How does a small protein grip a surface crowded with negative charge? This site on the ethanolamine utilization protein from Lachnospiraceae mixes aspartates and glutamate with nonpolar side chains and a few basic ones. Charged groups are comfortable in water, so a binder that covers them has to offer something in return.

The target's sequence is: MKINAYNDKDLIYISLGNLDCSIENTLKILEKFKSNVVVMQIGDVKKEGELFEIIKRVSRKYWLVLLEDKLLADVIFKIDRHDLEEVLREFFKIENRSFSIQIVPDQSIWKPSTLDINTRQLMKSGMITAEIVVVVDESQVDILCCKNSYDKKQLVTYIKEQLG

The binder, a 120-residue nanobody, starts as: QVQLQESGGGLVQAGGSLRLSCAASGSTSSINPMGWYRQAPGKEREQVAGILFEVRKRYADSVKGRFTISRDNDTVYLQMNSLKPEDTAVYYCAAGTRYIIRRERAYQYWGQGTQVTVSS

Backbone model:
């Protein structure tokens, strides 16, 4: 496993090379972040499809951005932590998967500040900063954190400990 | 609120090289990834290469080993070597804000394109 860590203004970005992109490793990355609120984002969801029915069933709240063809949507949705593994099992069935997982502090109100689907903006939605964001892009796993919560060395050490 | 401007296109003989550049301006604080798409007449637009920051790179299979993407802050480059007639296309610079390289719909900002013509 090769770890590349960068400062990007107020964020720390970590790219994980040669990682087995799996549900297990995704959950290991998230393990120390104990908050129960999970915000997820996924694109190209069919409005009349099985995936969206699953999202509706597990979500406490969801928001749609309809694409121009009105058949597909980008979906932002909020779930309880305990539903995360079930959602990941469905998302990892998608071969060309692209989605994000945000652990946000336990707050009674989280909502997106905008639906333009900018990851940096979503991390800071509702005046609440996400503790960590994991982005899964096919077989690639990337991590975003705010510098105010952690420094780059701490995150690299943690990731090495979790993934070995 | 981000503008992308390509440069470096032109006419070149097969086996030749070109270097494309794309500068981003405006509200660039959240630009990742940046990349290149191309569209030949009568074909769908396809990703050529994408880059997150200066290191995480993705290439189309048809250009691996011949093209190199690189980036310096808000400027992305595409070094195109060993050019073939099938590389003839309009090349578009693209930029996204979701830290996802593969999905075309994740790229919100697009340049006007620059023509690359590779003659036999």

Residues are numbered sequentially along each chain, not by an antibody scheme, and the binding loops are called CDR1, CDR2 and CDR3. All structures and binding outcomes here are computed predictions, with nothing measured. Each trial edits the best design so far, called the baseline.

## Trial 1: Ser29

The binder's Ser29, in CDR1, rests against the target's Lys9. True or false: glutamine in place of Ser29 changes predicted binding very little?

True. Gln29 leaves Lys9 and only grazes the target's Arg120, suggesting that the original contact matters little. The baseline keeps serine.

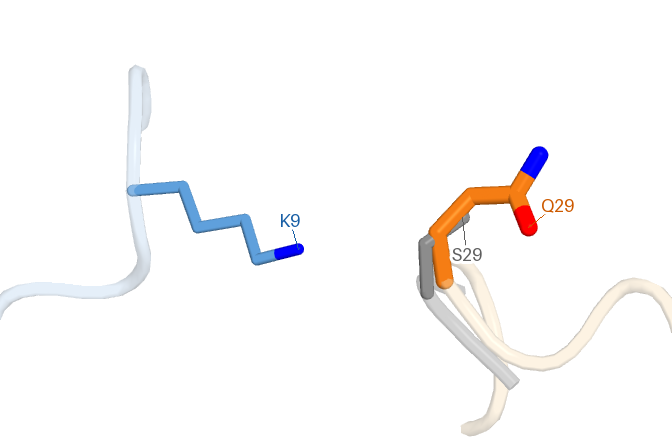
Glutamine (orange) in place of Ser29 (gray), with the target's Lys9 (blue). In every panel, a dashed line is a polar contact in that particular model; the text follows the consensus of the predictions, so the two can differ.

## Trial 2: Arg56 and Thr97

In CDR2, Arg56 forms salt bridges with the target's Asp137 and Asp142 and hydrogen-bonds to its Gln140. In CDR3, Thr97 touches the target's Asn118 and pairs backbone to backbone with its Thr119. Is complex formation favoured or disfavoured by lysine in place of Arg56 and serine in place of Thr97?

Disfavoured, the prediction says, and both are dropped. Lys56 keeps only the Asp142 bridge, while Ser97 just brushes Asn118. Lysine lacks arginine's broad bonding group and serine lacks threonine's methyl, so either could be responsible.

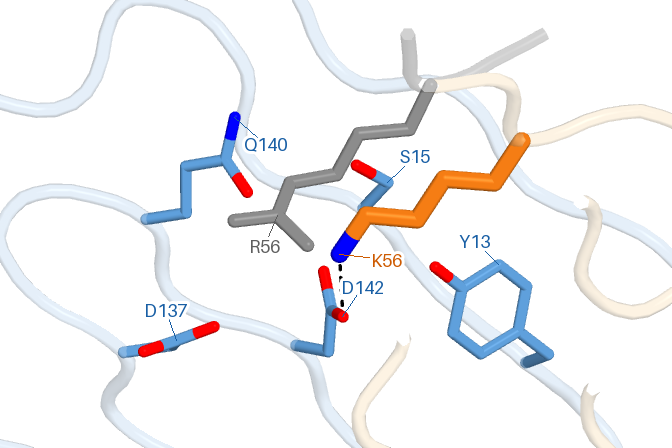
Lysine in place of Arg56, with the target's Asp137, Gln140 and Asp142.

## Trial 3: Leu52 and Thr97

Leu52, in CDR2, skims the target's Tyr13 and Asp142, while the binder's Thr97 lies along the target's Asn118 and Thr119. Where does a variant with phenylalanine in place of Leu52 and histidine in place of Thr97 stand?

Far behind the baseline in predicted binding. No reliable pose emerges. The larger rings may crowd the interface, but their effects cannot be separated.

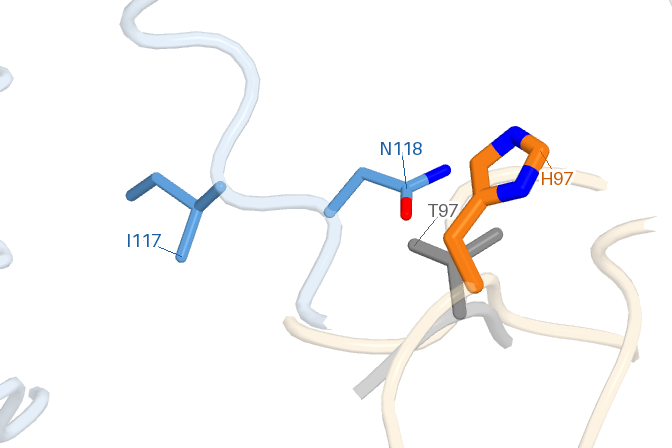
Histidine in place of Thr97, overlaid on the baseline pose, with the target's Ile117 and Asn118.

## Trial 4: Ile100 and Arg105

In CDR3, Ile100 sits against the target's Val135 and Asp137, and Arg105 bridges to the target's Asp44 and touches its Leu67. Would I regret ordering serine in place of both Ile100 and Arg105?

Probably, since predicted binding gets worse. The variant's placement is uncertain. Serine supplies neither nonpolar bulk nor positive charge, and either loss might matter.

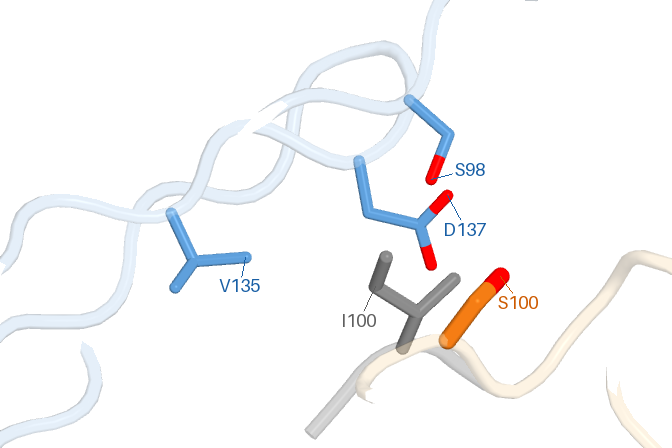
Serine in place of Ile100, with the target's Ser98, Val135 and Asp137.

## Trial 5: Tyr99

Tyr99, in CDR3, hydrogen-bonds to the target's Asp8 and nestles against its Tyr13, Thr119 and Leu144. What does leucine in place of Tyr99 do to binding?

Modelled binding becomes weaker. Leu99 touches the target's Thr119, Val135 and Leu144 but cannot bond to Asp8. The binder's Ser30 gains a backbone hydrogen bond, yet its Thr97 and Ile101 lose theirs and its Arg103 loses a bridge to the target's Asp74. Tyrosine, which stays, may help seat the whole loop.

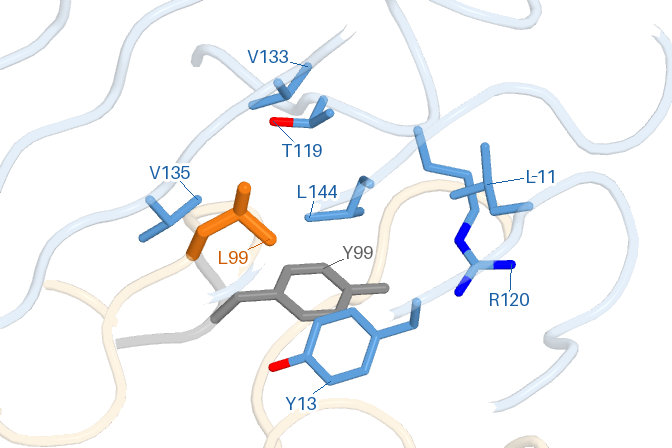
Leucine in place of Tyr99, with the target's Tyr13, Thr119, Val135 and Leu144.

## Trial 6: Arg102

Arg102, in CDR3, lies against the target's Glu138 and forms a salt bridge with it. Is proline in place of Arg102 expected to enhance or reduce affinity?

It is expected to reduce it sharply, and no dependable pose is found. Proline restricts the backbone and has no amide hydrogen to donate, which probably disrupts the loop's fit.

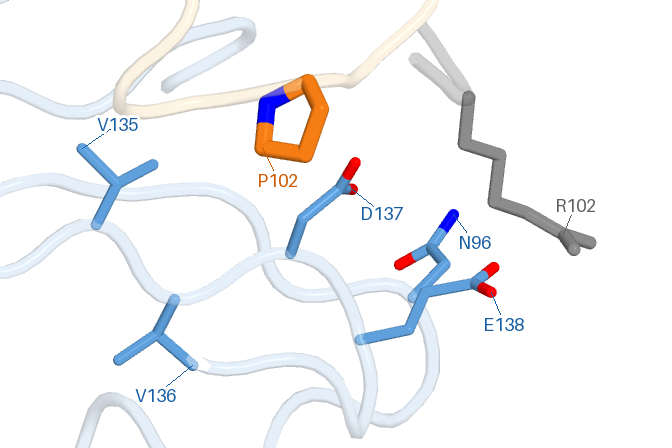
Proline in place of Arg102, overlaid on the baseline pose, with the target's Asp137 and Glu138.

## Trial 7: Ser30 and Arg102

Ser30, in CDR1, scarcely reaches the target's Asn118 and Arg120, while the binder's Arg102 pairs with the target's Glu138. True or false: aspartate in place of Ser30 with tyrosine in place of Arg102 makes little difference?

False. Predicted binding improves, and both edits enter the baseline. Asp30 hydrogen-bonds to Asn118 and forms a salt bridge with Arg120. Tyr102 touches Glu138, hydrogen-bonds to the target's Asn96 and makes a backbone bond to its Asp137. The binder's Tyr99 loses contact with the target's Asp8 and Tyr13. Aspartate plausibly suits this basic corner, though neither edit can claim the gain alone.

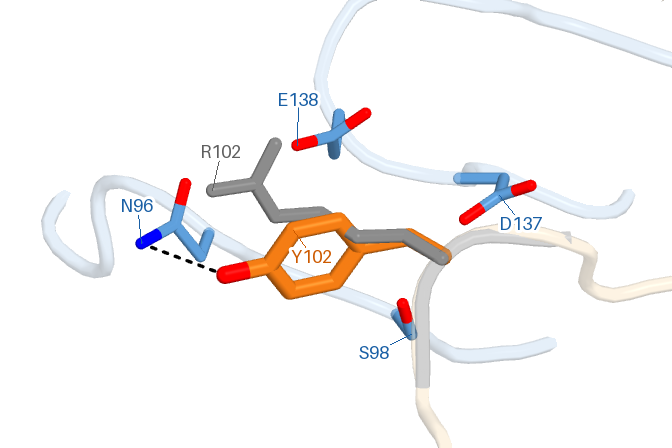
Tyrosine in place of Arg102, with the target's Asn96, Asp137 and Glu138.

## Trial 8: Tyr99

The binder's Tyr99 now contacts the target's Thr119 and Leu144 and hydrogen-bonds to its Arg120. Does glutamine in place of Tyr99 favour or disfavour the complex?

It strongly disfavours it in the prediction, leaving no trustworthy pose. Glutamine can form hydrogen bonds, but probably cannot cover this nonpolar patch as a ring does.

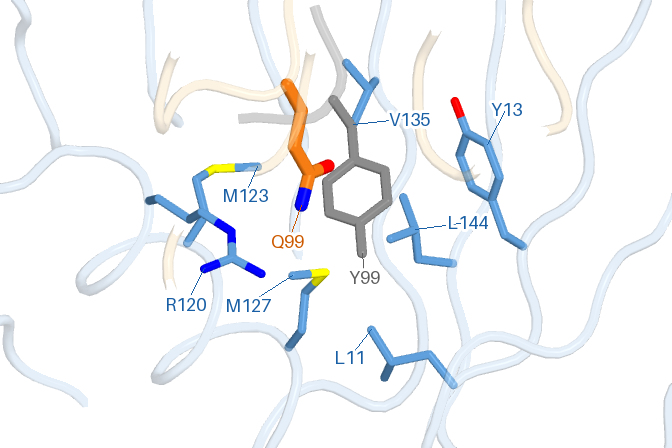
Glutamine in place of Tyr99, with the target's Tyr13, Arg120, Val135 and Leu144.

## Trial 9: Phe53

Phe53, in CDR2, leans on the target's Tyr6, Asp8 and Tyr13. Where does methionine in place of Phe53 leave the design?

Ahead in predicted binding, making it the new baseline. Met53 keeps the Asp8 and Tyr13 contacts. The binder's Ser29, Asn32 and Arg56 gain hydrogen bonds to the target's Arg120, Asp8 and Tyr13 respectively, although some contacts lapse, including the bridge from the binder's Arg58 to the target's Glu138. A flexible side chain may let neighbouring residues settle better.

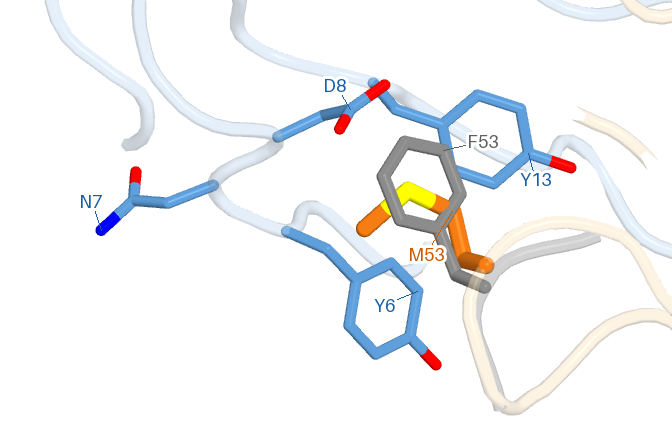
Methionine in place of Phe53, with the target's Tyr6, Asp8 and Tyr13.

## Trial 10: Tyr102

The binder's Tyr102 now rests on the target's Asp137 and Glu138. Is serine in place of Tyr102 an order I would regret?

No, it improves computed binding and is carried forward. Ser102 hydrogen-bonds to Asp137 through both backbone and side chain while still touching Glu138, and the binder's Arg58 regains its Glu138 bridge. A hydroxyl held close to the backbone seems well placed for this aspartate.

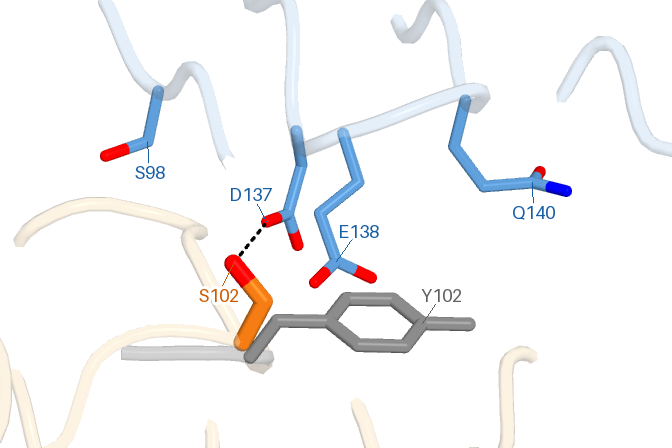
Serine in place of Tyr102, with the target's Asp137 and Glu138.

## Trial 11: Tyr99

In this baseline, the binder's Tyr99 hydrogen-bonds to the target's Asp8 and Arg120 and touches its Thr119 and Leu144. What is the consequence of proline in place of Tyr99?

Predicted binding becomes much weaker. Pro99 contacts the target's Thr119 and Val135 without those hydrogen bonds, and the binder's Asp30 loses contacts with the target's Asn118 and Arg120. Removing the aromatic ring and constraining the backbone may shift the binder enough to affect CDR1.

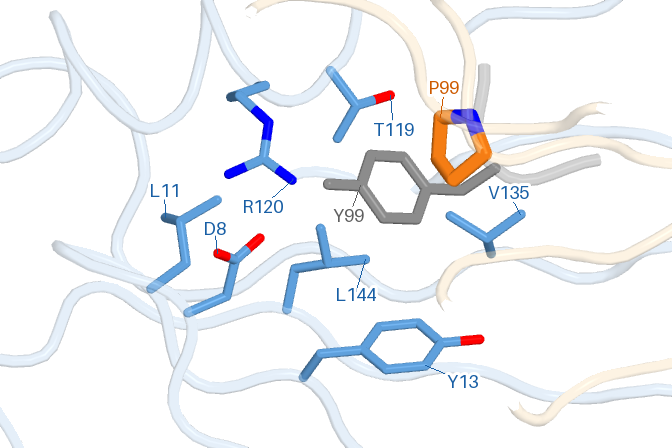
Proline in place of Tyr99, with the target's Asp8, Thr119, Arg120 and Val135.

## Trial 12: Met53

The binder's Met53 lies against the target's Asp8 and Tyr13. Should we expect arginine in place of Met53 to raise or lower affinity?

Expect it to lower affinity, so methionine stays. Arg53 keeps those contacts and adds a salt bridge to Asp8, with new hydrogen bonds appearing elsewhere. The contacts do not explain the decline, though stripping water from arginine may cost more than the bridge repays.

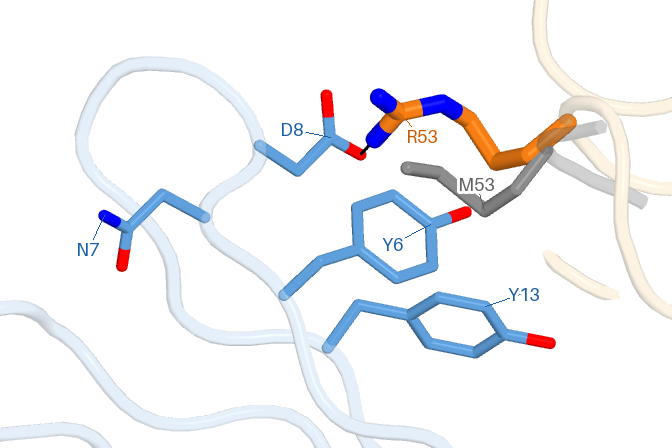
Arginine in place of Met53, with the target's Asp8 and Tyr13.

## Trial 13: Ile101

Ile101, in CDR3, hydrogen-bonds through its backbone to the target's Asp137. True or false: glycine in place of Ile101 hardly alters binding?

False. Predicted binding deteriorates severely, with no convincing pose. Glycine could in principle make the same bond, so the branched isoleucine probably helps hold the loop in shape.

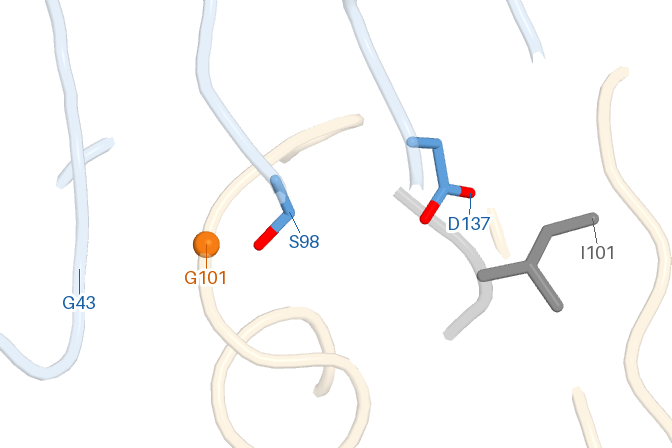
Glycine in place of Ile101, overlaid on the baseline pose, with the target's Gly43, Ser98 and Asp137.

## Trial 14: Arg103

Arg103, in CDR3, bridges to the target's Asp44, touches its Ser98 and bonds to the backbone of its Asn96. Is complex formation favoured or disfavoured by asparagine in place of Arg103?

Neither, as the prediction is about the same, and the baseline keeps arginine. Asn103 hydrogen-bonds to Asp44 and Ser98, which may compensate for the lost salt bridge.

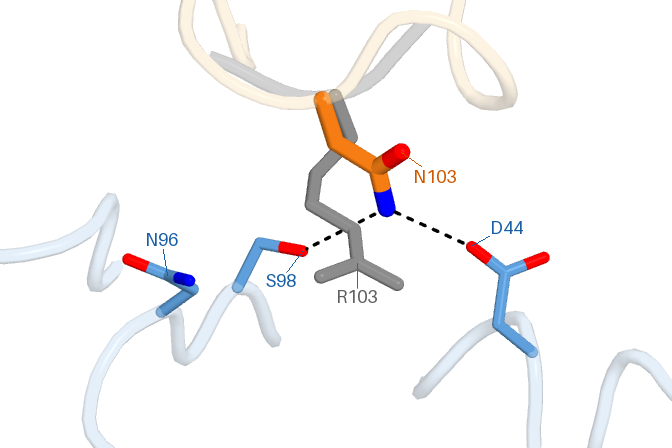
Asparagine in place of Arg103, with the target's Asp44, Asn96 and Ser98.

## Trial 15: Thr97 and Tyr99

The binder's Thr97 bonds to the target's backbone at Ile117 and Thr119, and the binder's Tyr99 to the target's Asp8 and Arg120. How does tyrosine in place of Thr97 with leucine in place of Tyr99 compare?

It falls far behind the baseline in modelled binding. Tyr97 merely grazes the target's Asn118 and Gln121, Leu99 touches the target's Val135 and Leu144, and the binder's Asp30 trades contacts, gaining a bridge to the target's Lys124. The lost hydrogen bonds probably matter. Leucine alone is unfavourable on an earlier baseline, so Tyr97's share is uncertain.

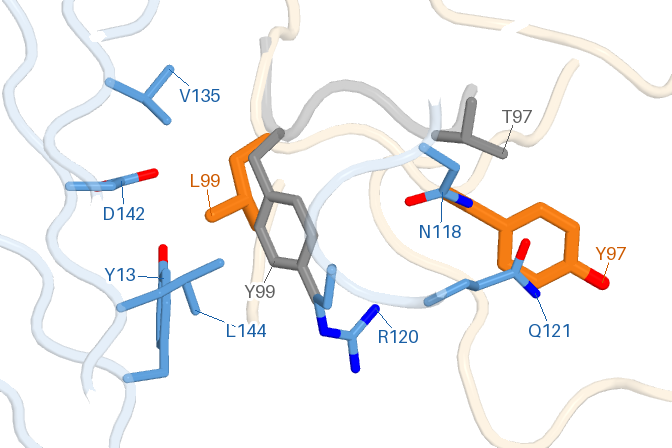
Tyrosine in place of Thr97 and leucine in place of Tyr99, with the target's Asn118, Gln121, Val135 and Leu144.

## Trial 16: Ser102

The binder's Ser102 hydrogen-bonds to the target's Asp137 and touches its Glu138. Would I be sorry to order arginine in place of Ser102?

Probably, because computed binding worsens. Arg102 restores the Glu138 salt bridge and keeps the backbone bond to Asp137, but gives up the side-chain bond. Serine's close fit appears more valuable here than an opposite charge.

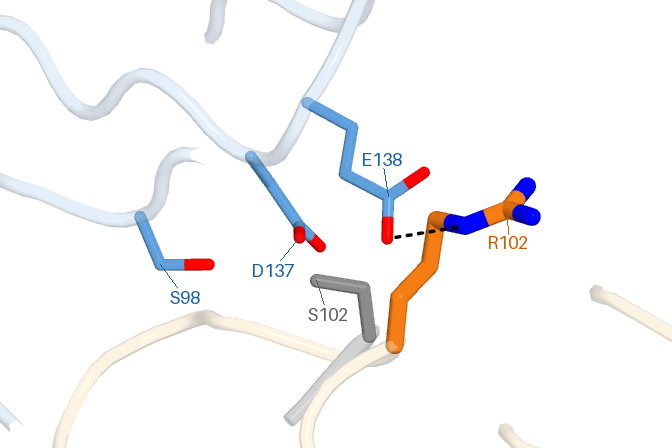
Arginine in place of Ser102, with the target's Ser98, Asp137 and Glu138.

## Trial 17: Leu52

The binder's Leu52 now sits against the target's Tyr13. What effect does valine in place of Leu52 have?

Predicted binding becomes stronger, and valine joins the baseline. Val52 touches the same tyrosine, so the contacts offer no explanation. A shorter side chain may simply fit with less strain.

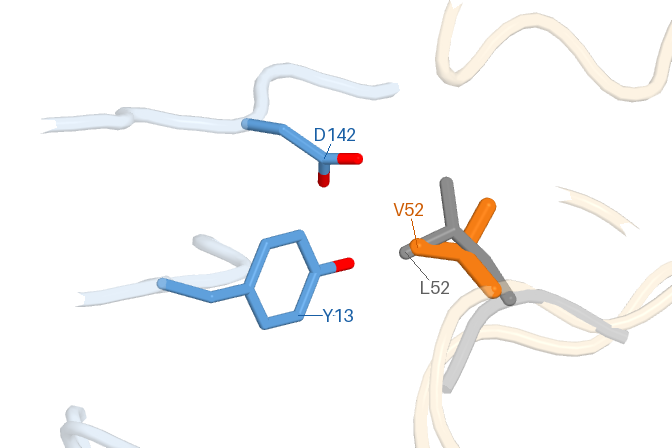
Valine in place of Leu52, with the target's Tyr13 and Asp142.

## Trial 18: Thr97 and Tyr99

The binder's Thr97 still bonds to the target's Ile117 and Thr119. Its Tyr99 bonds to the target's Asp8 and Arg120 while covering Tyr13, Thr119, Val135 and Leu144 there. Is glutamate in place of Thr97 with phenylalanine in place of Tyr99 expected to enhance or reduce affinity?

The pair is expected to reduce it and is dropped. Glu97 keeps the Thr119 bond but exchanges the Ile117 bond for one to the target's Asn118. Phe99 retains much of the packing but loses the hydrogen bonds. The missing tyrosine hydroxyl is a plausible cause, though glutamate may contribute.

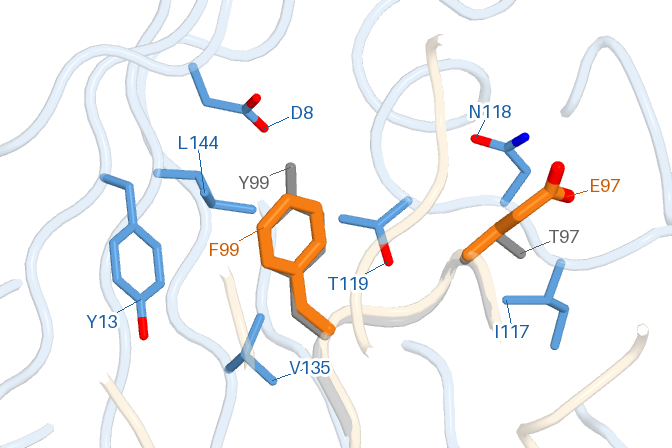
Glutamate in place of Thr97 and phenylalanine in place of Tyr99, with the target's Asp8, Tyr13, Ile117 and Asn118.

## What this target wants

The best design comes from trial 17: QVQLQESGGGLVQAGGSLRLSCAASGSTSDINPMGWYRQAPGKEREQVAGIVMEVRKRYADSVKGRFTISRDNDTVYLQMNSLKPEDTAVYYCAAGTRYIISRERAYQYWGQGTQVTVSS

It carries aspartate in place of Ser30, valine in place of Leu52, methionine in place of Phe53 and serine in place of Arg102. It is predicted to bind far better than the start, with a confidently modelled interface.

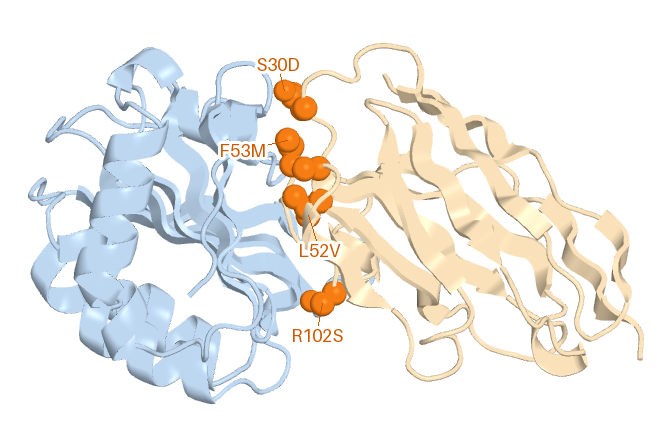
The final complex, with the target pale blue, the binder pale orange and side chains that differ from the start as orange spheres.

The predictions favour an interface built around CDR3. Binder position 99 prefers tyrosine, whose ring covers the target's patch around Val135 and Leu144 while it hydrogen-bonds to Asp8 and Arg120 there. Position 101 favours isoleucine over glycine, and position 102 does best with a small hydroxyl beside the target's Asp137. The binder's Thr97, nonpolar Ile100, and acid-facing Arg56 and Arg105 look worth keeping, although each is changed only alongside another edit.

Around that core, the predictions favour compact valine at binder position 52 and flexible methionine at 53, both against the target's Tyr13. Aspartate at 30 appears to suit the target's Arg120, though it is never tested alone. Position 29 tolerates glutamine, and 103 tolerates asparagine.

They disfavour proline at 99 or 102, glycine at 101, and leucine or glutamine at 99. They also caution against adding positive charge simply because the site is acidic: arginine at 53 or 102 makes a salt bridge, yet trails a smaller, neutral residue in predicted binding.